# Mutations in a minibinder against a bacterial FAS1-like dehydratase domain

The site on this bacterial FAS1-like dehydratase domain-containing protein posed a mixed chemical problem: it presented the polar backbone of a strand edge next to aromatic side chains, with charges of both signs around them.

Target sequence: MYFEELKTGQSFALAGVTITEEQVRSFAEQYDPLRLHLDEEYAKTTRFGAIIAPGVMSFMLLWKQFLKWDVFGEQTVAGKSTKIEWFAPVFVGDVLSGEARITDTRVHNAYNGIVEVTVDIYNQKGGHVIRDVTETVVARRKE

Starting 69-residue binder: GKIKMTVKAKFYKDEDGNYVLTLSASGNNGKNMKSPIIFGNMSEEEARKKAEKFIKKFKEQAEEYILQN

In the starting model, the binder's third strand ran along target residues Q10 to A13, while its helix laid F54, K57, F58 and Q61 against target W69. All structures and binding effects here were computed, and only experiments could confirm them. Each mutant was compared with the parent sequence, the best design up to that point.

## G40A

G40A gave a predicted gain and was carried forward. This binder loop residue kept its backbone hydrogen bond with target E5, and the added methyl group packed against target E5 and K7. Neighbouring binder F39 also reached target M1, suggesting a closer fit of the whole segment.

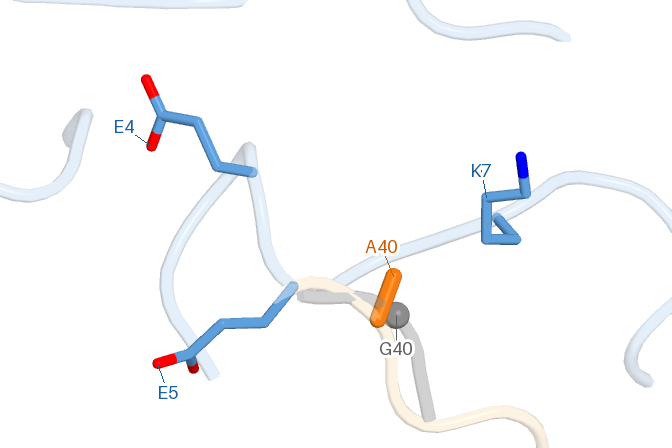
G40A is shown with target E4, E5 and K7, the old side chain in gray, the new in orange and target residues in blue. Only one of the repeated predictions is pictured each time, with dashes for its possible hydrogen bonds; the text counts only contacts that most of the models share.

## Y65H

The helix mutant Y65H scored above the parent sequence and replaced it. Tyrosine had rested against target A15, G16 and S97. Histidine retained the A15 contact and hydrogen-bonded to the G16 backbone, as binder N69 now did too, while binder M33 met A15. A smaller ring with polar nitrogens probably suited this exposed loop backbone.

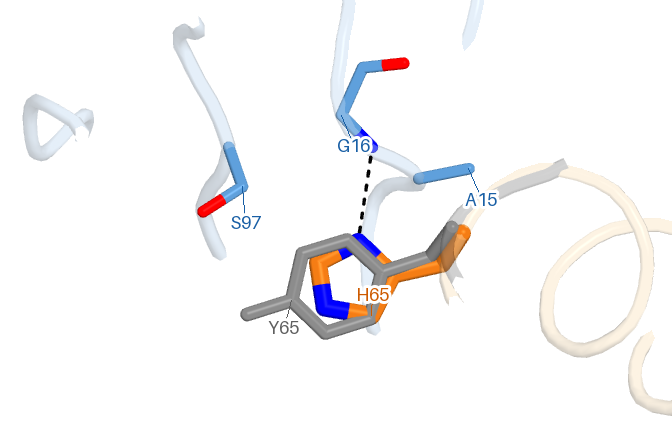
Y65H is shown beside target A15, G16 and S97.

## H65L

H65L brought a large predicted loss and was discarded. Leucine still touched target A15, but its side chain could not hydrogen-bond to G16, and the bond from binder N69 vanished too. Histidine's advantage over both tyrosine and leucine thus seemed to lie in these polar contacts.

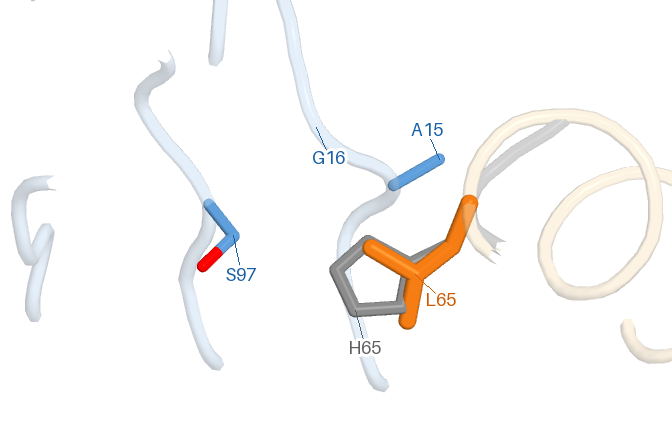
H65L is shown beside target A15, G16 and S97.

## I37K

I37K, in the third strand, scored far below the parent sequence. Lysine preserved isoleucine's contacts with target F12 and W69 and bonded to the S11 backbone, and binder K50 gained a salt bridge with target E5. However, the backbone bonds from binder P36 to target S11 and binder A40 to target E5 disappeared, as did binder F39's contact with target M1. A charge among aromatic residues may have disturbed the strand pairing.

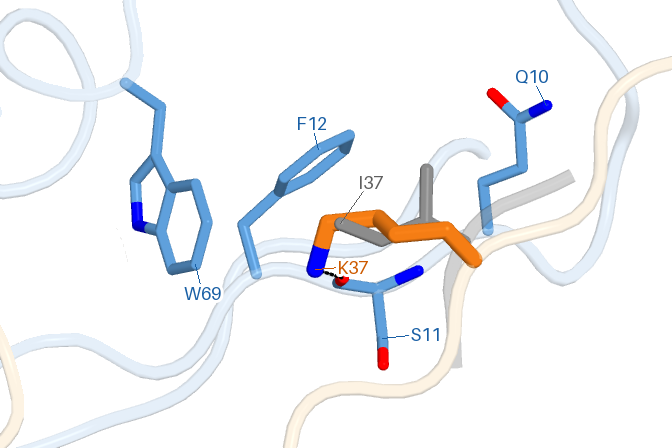
I37K is shown among target Q10, S11, F12 and W69.

## P36K/F58M

Together, P36K and F58M produced a predicted gain, and both entered the parent sequence. In the strand, K36 gave up proline's packing against target S11 but kept the backbone pairing and added a backbone hydrogen bond to it, plausibly through the amide hydrogen that proline lacks. In the helix, M58 lay against target W69 as phenylalanine had, and binder L23 took over from I37 in touching that ring. Neither mutation could be credited separately.

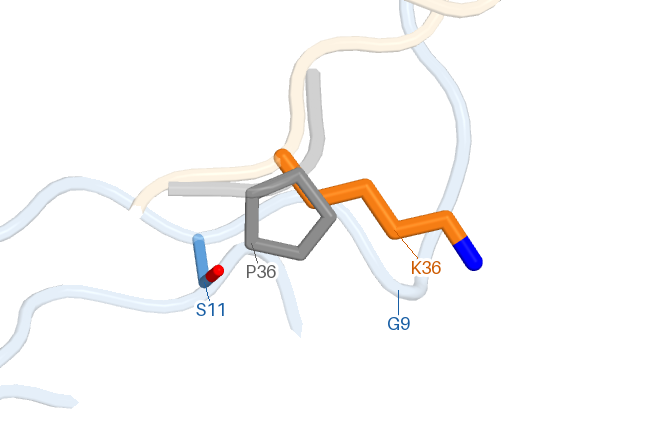
P36K is shown with target G9 and S11.

## N18D

N18D left the prediction essentially unchanged and was not kept. Asparagine, in the binder's second strand, had only grazed target K7, whereas aspartate packed against it and formed a salt bridge. Competition from water may have made this peripheral ion pair worth little.

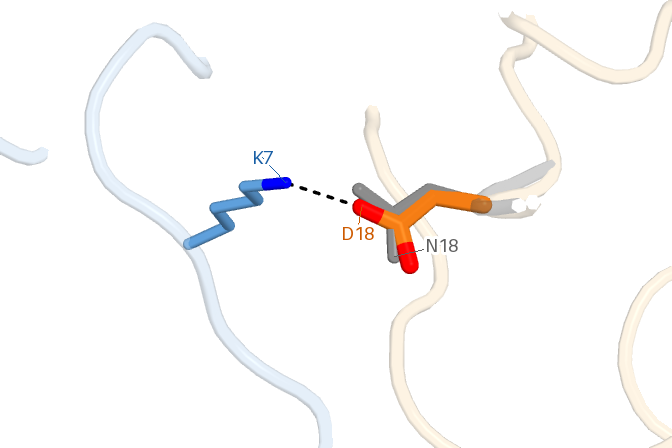
N18D is shown next to target K7.

## E46L

The helix mutant E46L scored level with the parent sequence, which was retained. Glutamate had formed a salt bridge with target R141 while lying near the like charge of target E5; leucine made no lasting contact. Removing an attraction and a repulsion together may have had offsetting effects.

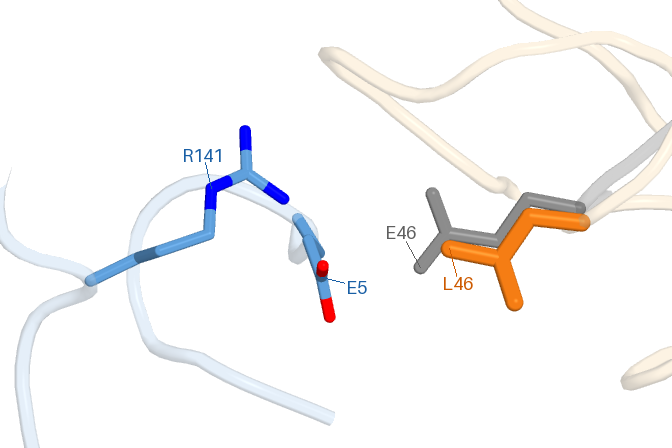
E46L is shown with target E5 and R141.

## E46R/E64I

A predicted loss followed the helix mutations E46R/E64I, and both were dropped. R46 paired with target E5 instead of R141, and binder K50 touched target M1. I64 stayed against target A15 but lost glutamate's hydrogen bond to Q65 and salt bridge with K68. Those losses were a plausible cause, although an effect of R46 could not be excluded.

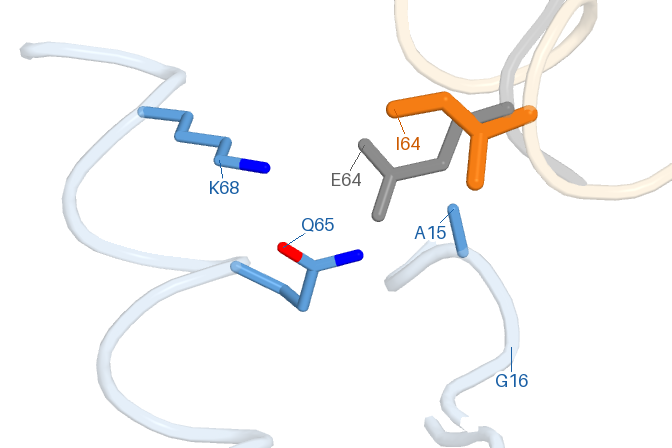
E64I is shown with target A15, G16, Q65 and K68.

## F54Y

F54Y made no appreciable difference to predicted binding, so phenylalanine stayed. The helix ring still met target M1 and W69, though no longer V71. Preserved aromatic packing apparently made the added hydroxyl tolerable.

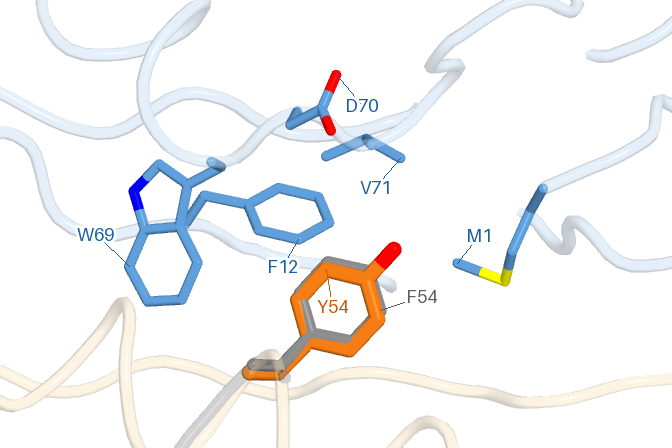
F54Y is shown among target M1, F12, W69, D70 and V71.

## K53N

With K53N, the binder scored about the same as the parent sequence, and the mutation was set aside. The shorter, neutral helix residue lost lysine's salt bridge with target D70 and hydrogen bond to its backbone, while binder K57 released the target K68 backbone. These polar contacts seemed to contribute little overall.

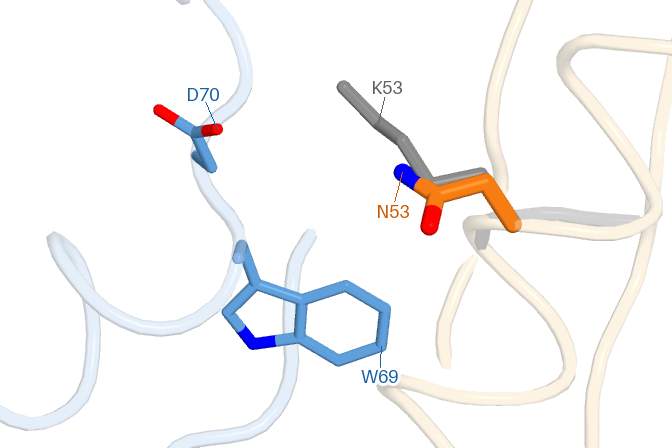
K53N is shown near target W69 and D70.

## M58F/N69Q

M58F/N69Q was predicted to be neutral and was not adopted. The restored phenylalanine packed against target W69, which regained binder I37 and lost L23. At the binder's C terminus, Q69 gave up the bond to the target G16 backbone and merely brushed T18. Unless the mutations offset each other, neither M58 nor that terminal bond was essential.

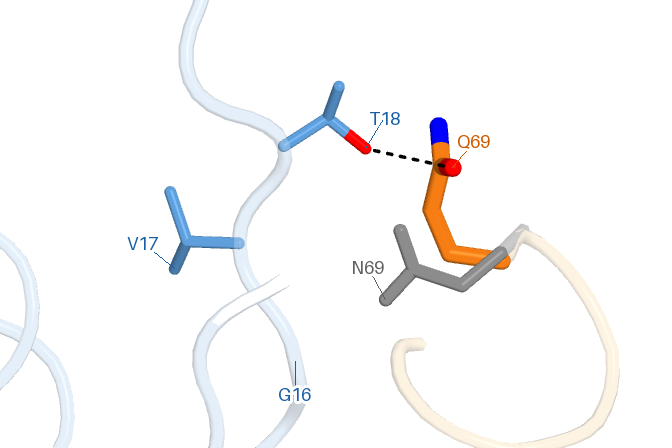
N69Q is shown with target G16, V17 and T18.

## I37L

I37L scored on a par with the parent sequence, which kept isoleucine. Leucine likewise rested against target F12, although binder Q61 lost its packing with target A15. The strand position appeared to accept either branching pattern in an aliphatic side chain.

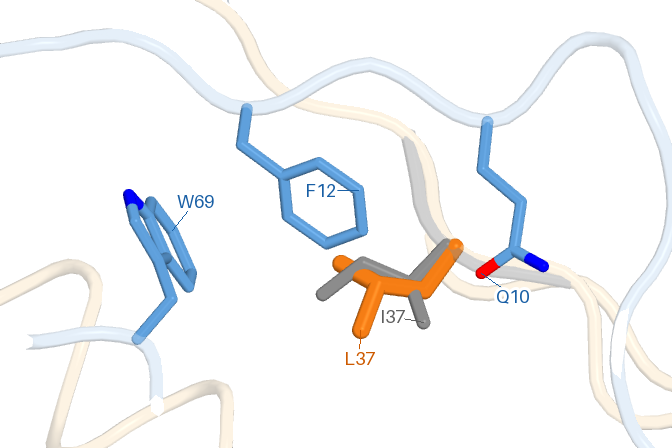
I37L is shown with target Q10, F12 and W69.

## M42R

The loop mutation M42R led to a predicted loss. Arginine kept methionine's packing against target E5 and added a salt bridge, and binder E46 no longer lay close to that acid. It also approached target R141, however, and this repulsion may have outweighed the new ion pair.

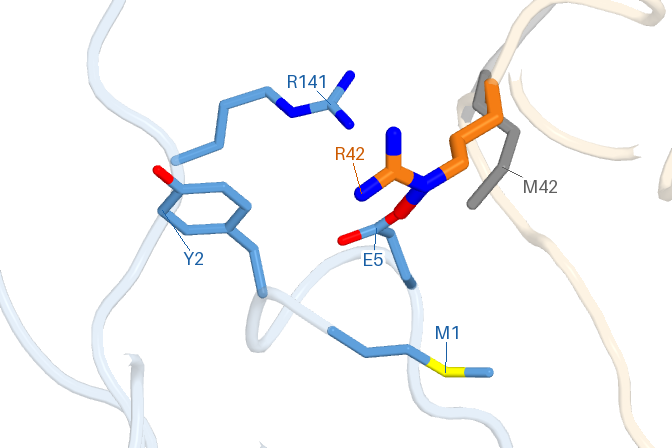
M42R is shown among target M1, Y2, E5 and R141.

## K36R

Predicted binding held steady with K36R, and lysine was retained. Both residues made the same hydrogen bonds to target S11 through their main chain, consistent with a strand position where the backbone mattered more than the side chain.

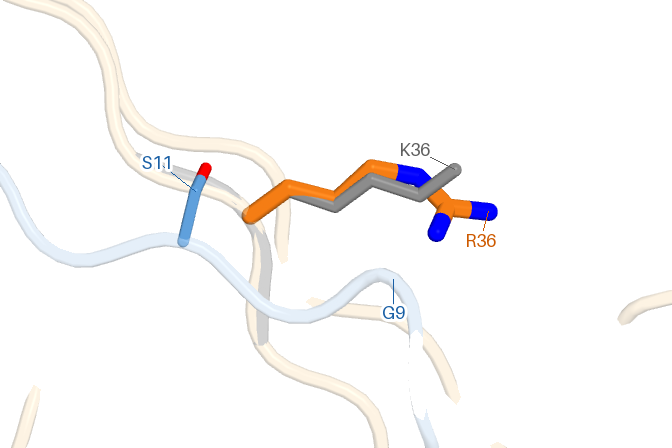
K36R is shown with target G9 and S11.

## I37R/E46R

The double mutant I37R/E46R scored far below the parent sequence. R37 stayed against target F12 and hydrogen-bonded to Q10, while R46 paired with target E5 but faced the like charge of R141. Binder L23 and F54 lost their packing with target W69 and V71, respectively, and binder K53 lost its bond to the target D70 backbone. The resemblance to I37K implicated charge at position 37, without ruling out a contribution from R46.

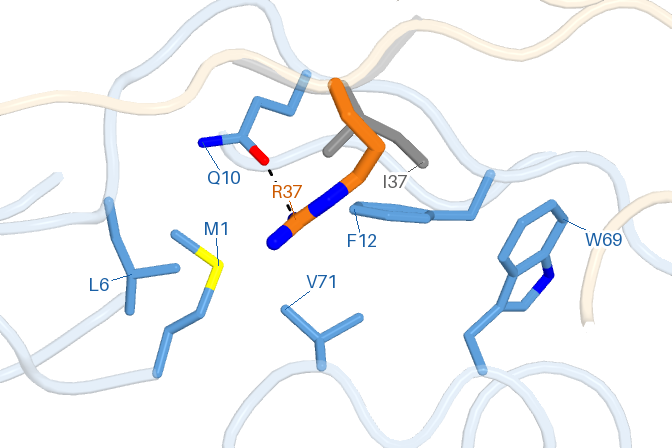
I37R is shown among target M1, L6, Q10, F12, W69 and V71.

## K53E/E64L

Combining K53E and E64L in the helix gave a predicted loss. E53 lost lysine's bonds to target D70, and L64 touched target A15 without engaging Q65 or K68. Because K53N had been tolerated and both mutants lacking E64 had fared worse, the missing glutamate was the likelier cause, although an acid near target D70 might also have been unfavorable.

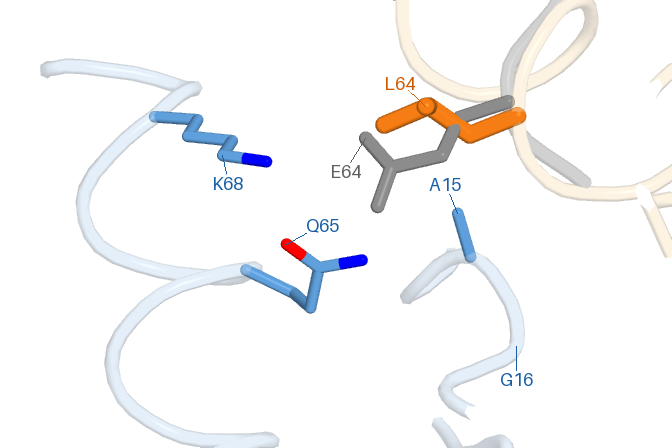
E64L is shown with target A15, G16, Q65 and K68.

## M42Y

M42Y scored below the parent sequence. Tyrosine kept the loop's packing against target E5, hydrogen-bonded to it and reached target M1. Meanwhile, binder F39 lost its contact with M1, and binder E46 was no longer near E5. These contacts did not clearly explain the predicted loss.

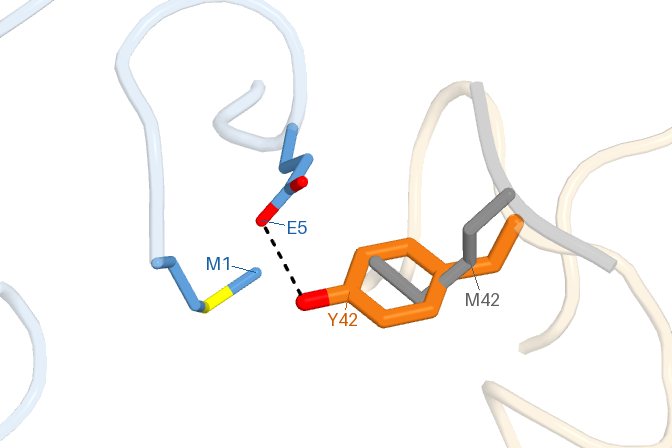
M42Y is shown beside target M1 and E5.

## P36K/G40A/F58M/Y65H

The best design carried P36K/G40A/F58M/Y65H. It scored far above the starting binder, and its interface was predicted with confidence.

Final sequence: GKIKMTVKAKFYKDEDGNYVLTLSASGNNGKNMKSKIIFANMSEEEARKKAEKFIKKMKEQAEEHILQN

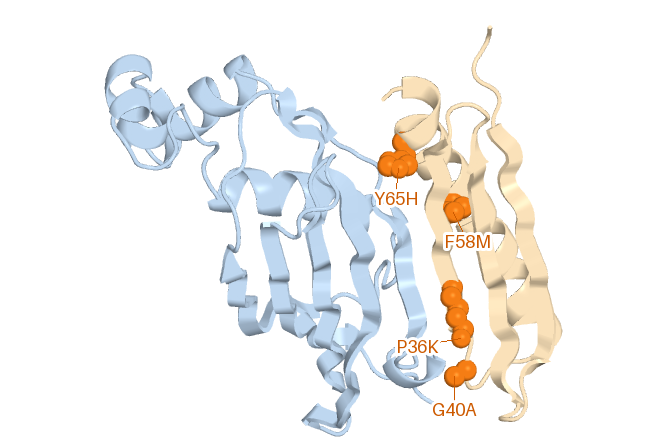
The final complex is shown with the target in pale blue, the binder in pale orange and side chains that differ from the start as orange spheres.

The predictions favored a binder that paired its third strand with the target around S11 and surrounded target W69 with nonpolar groups, including binder L23, F54 and M58. On the binder, they favored lysine or arginine with a free backbone amide at 36, isoleucine or leucine at 37, alanine over glycine at 40, and histidine at 65 to engage the target G16 backbone. Methionine was preferred at 42 and, less certainly, glutamate at 64, while position 54 accepted phenylalanine or tyrosine.

The changes to avoid, by the same predictions, were positive charge at binder position 37, leucine at 65, arginine or tyrosine at 42, and probably aliphatic residues at 64. Salt bridges added or removed singly at 18, 46 and 53 mattered little, suggesting that this target rewarded backbone hydrogen bonding and close nonpolar packing more than extra ion pairs.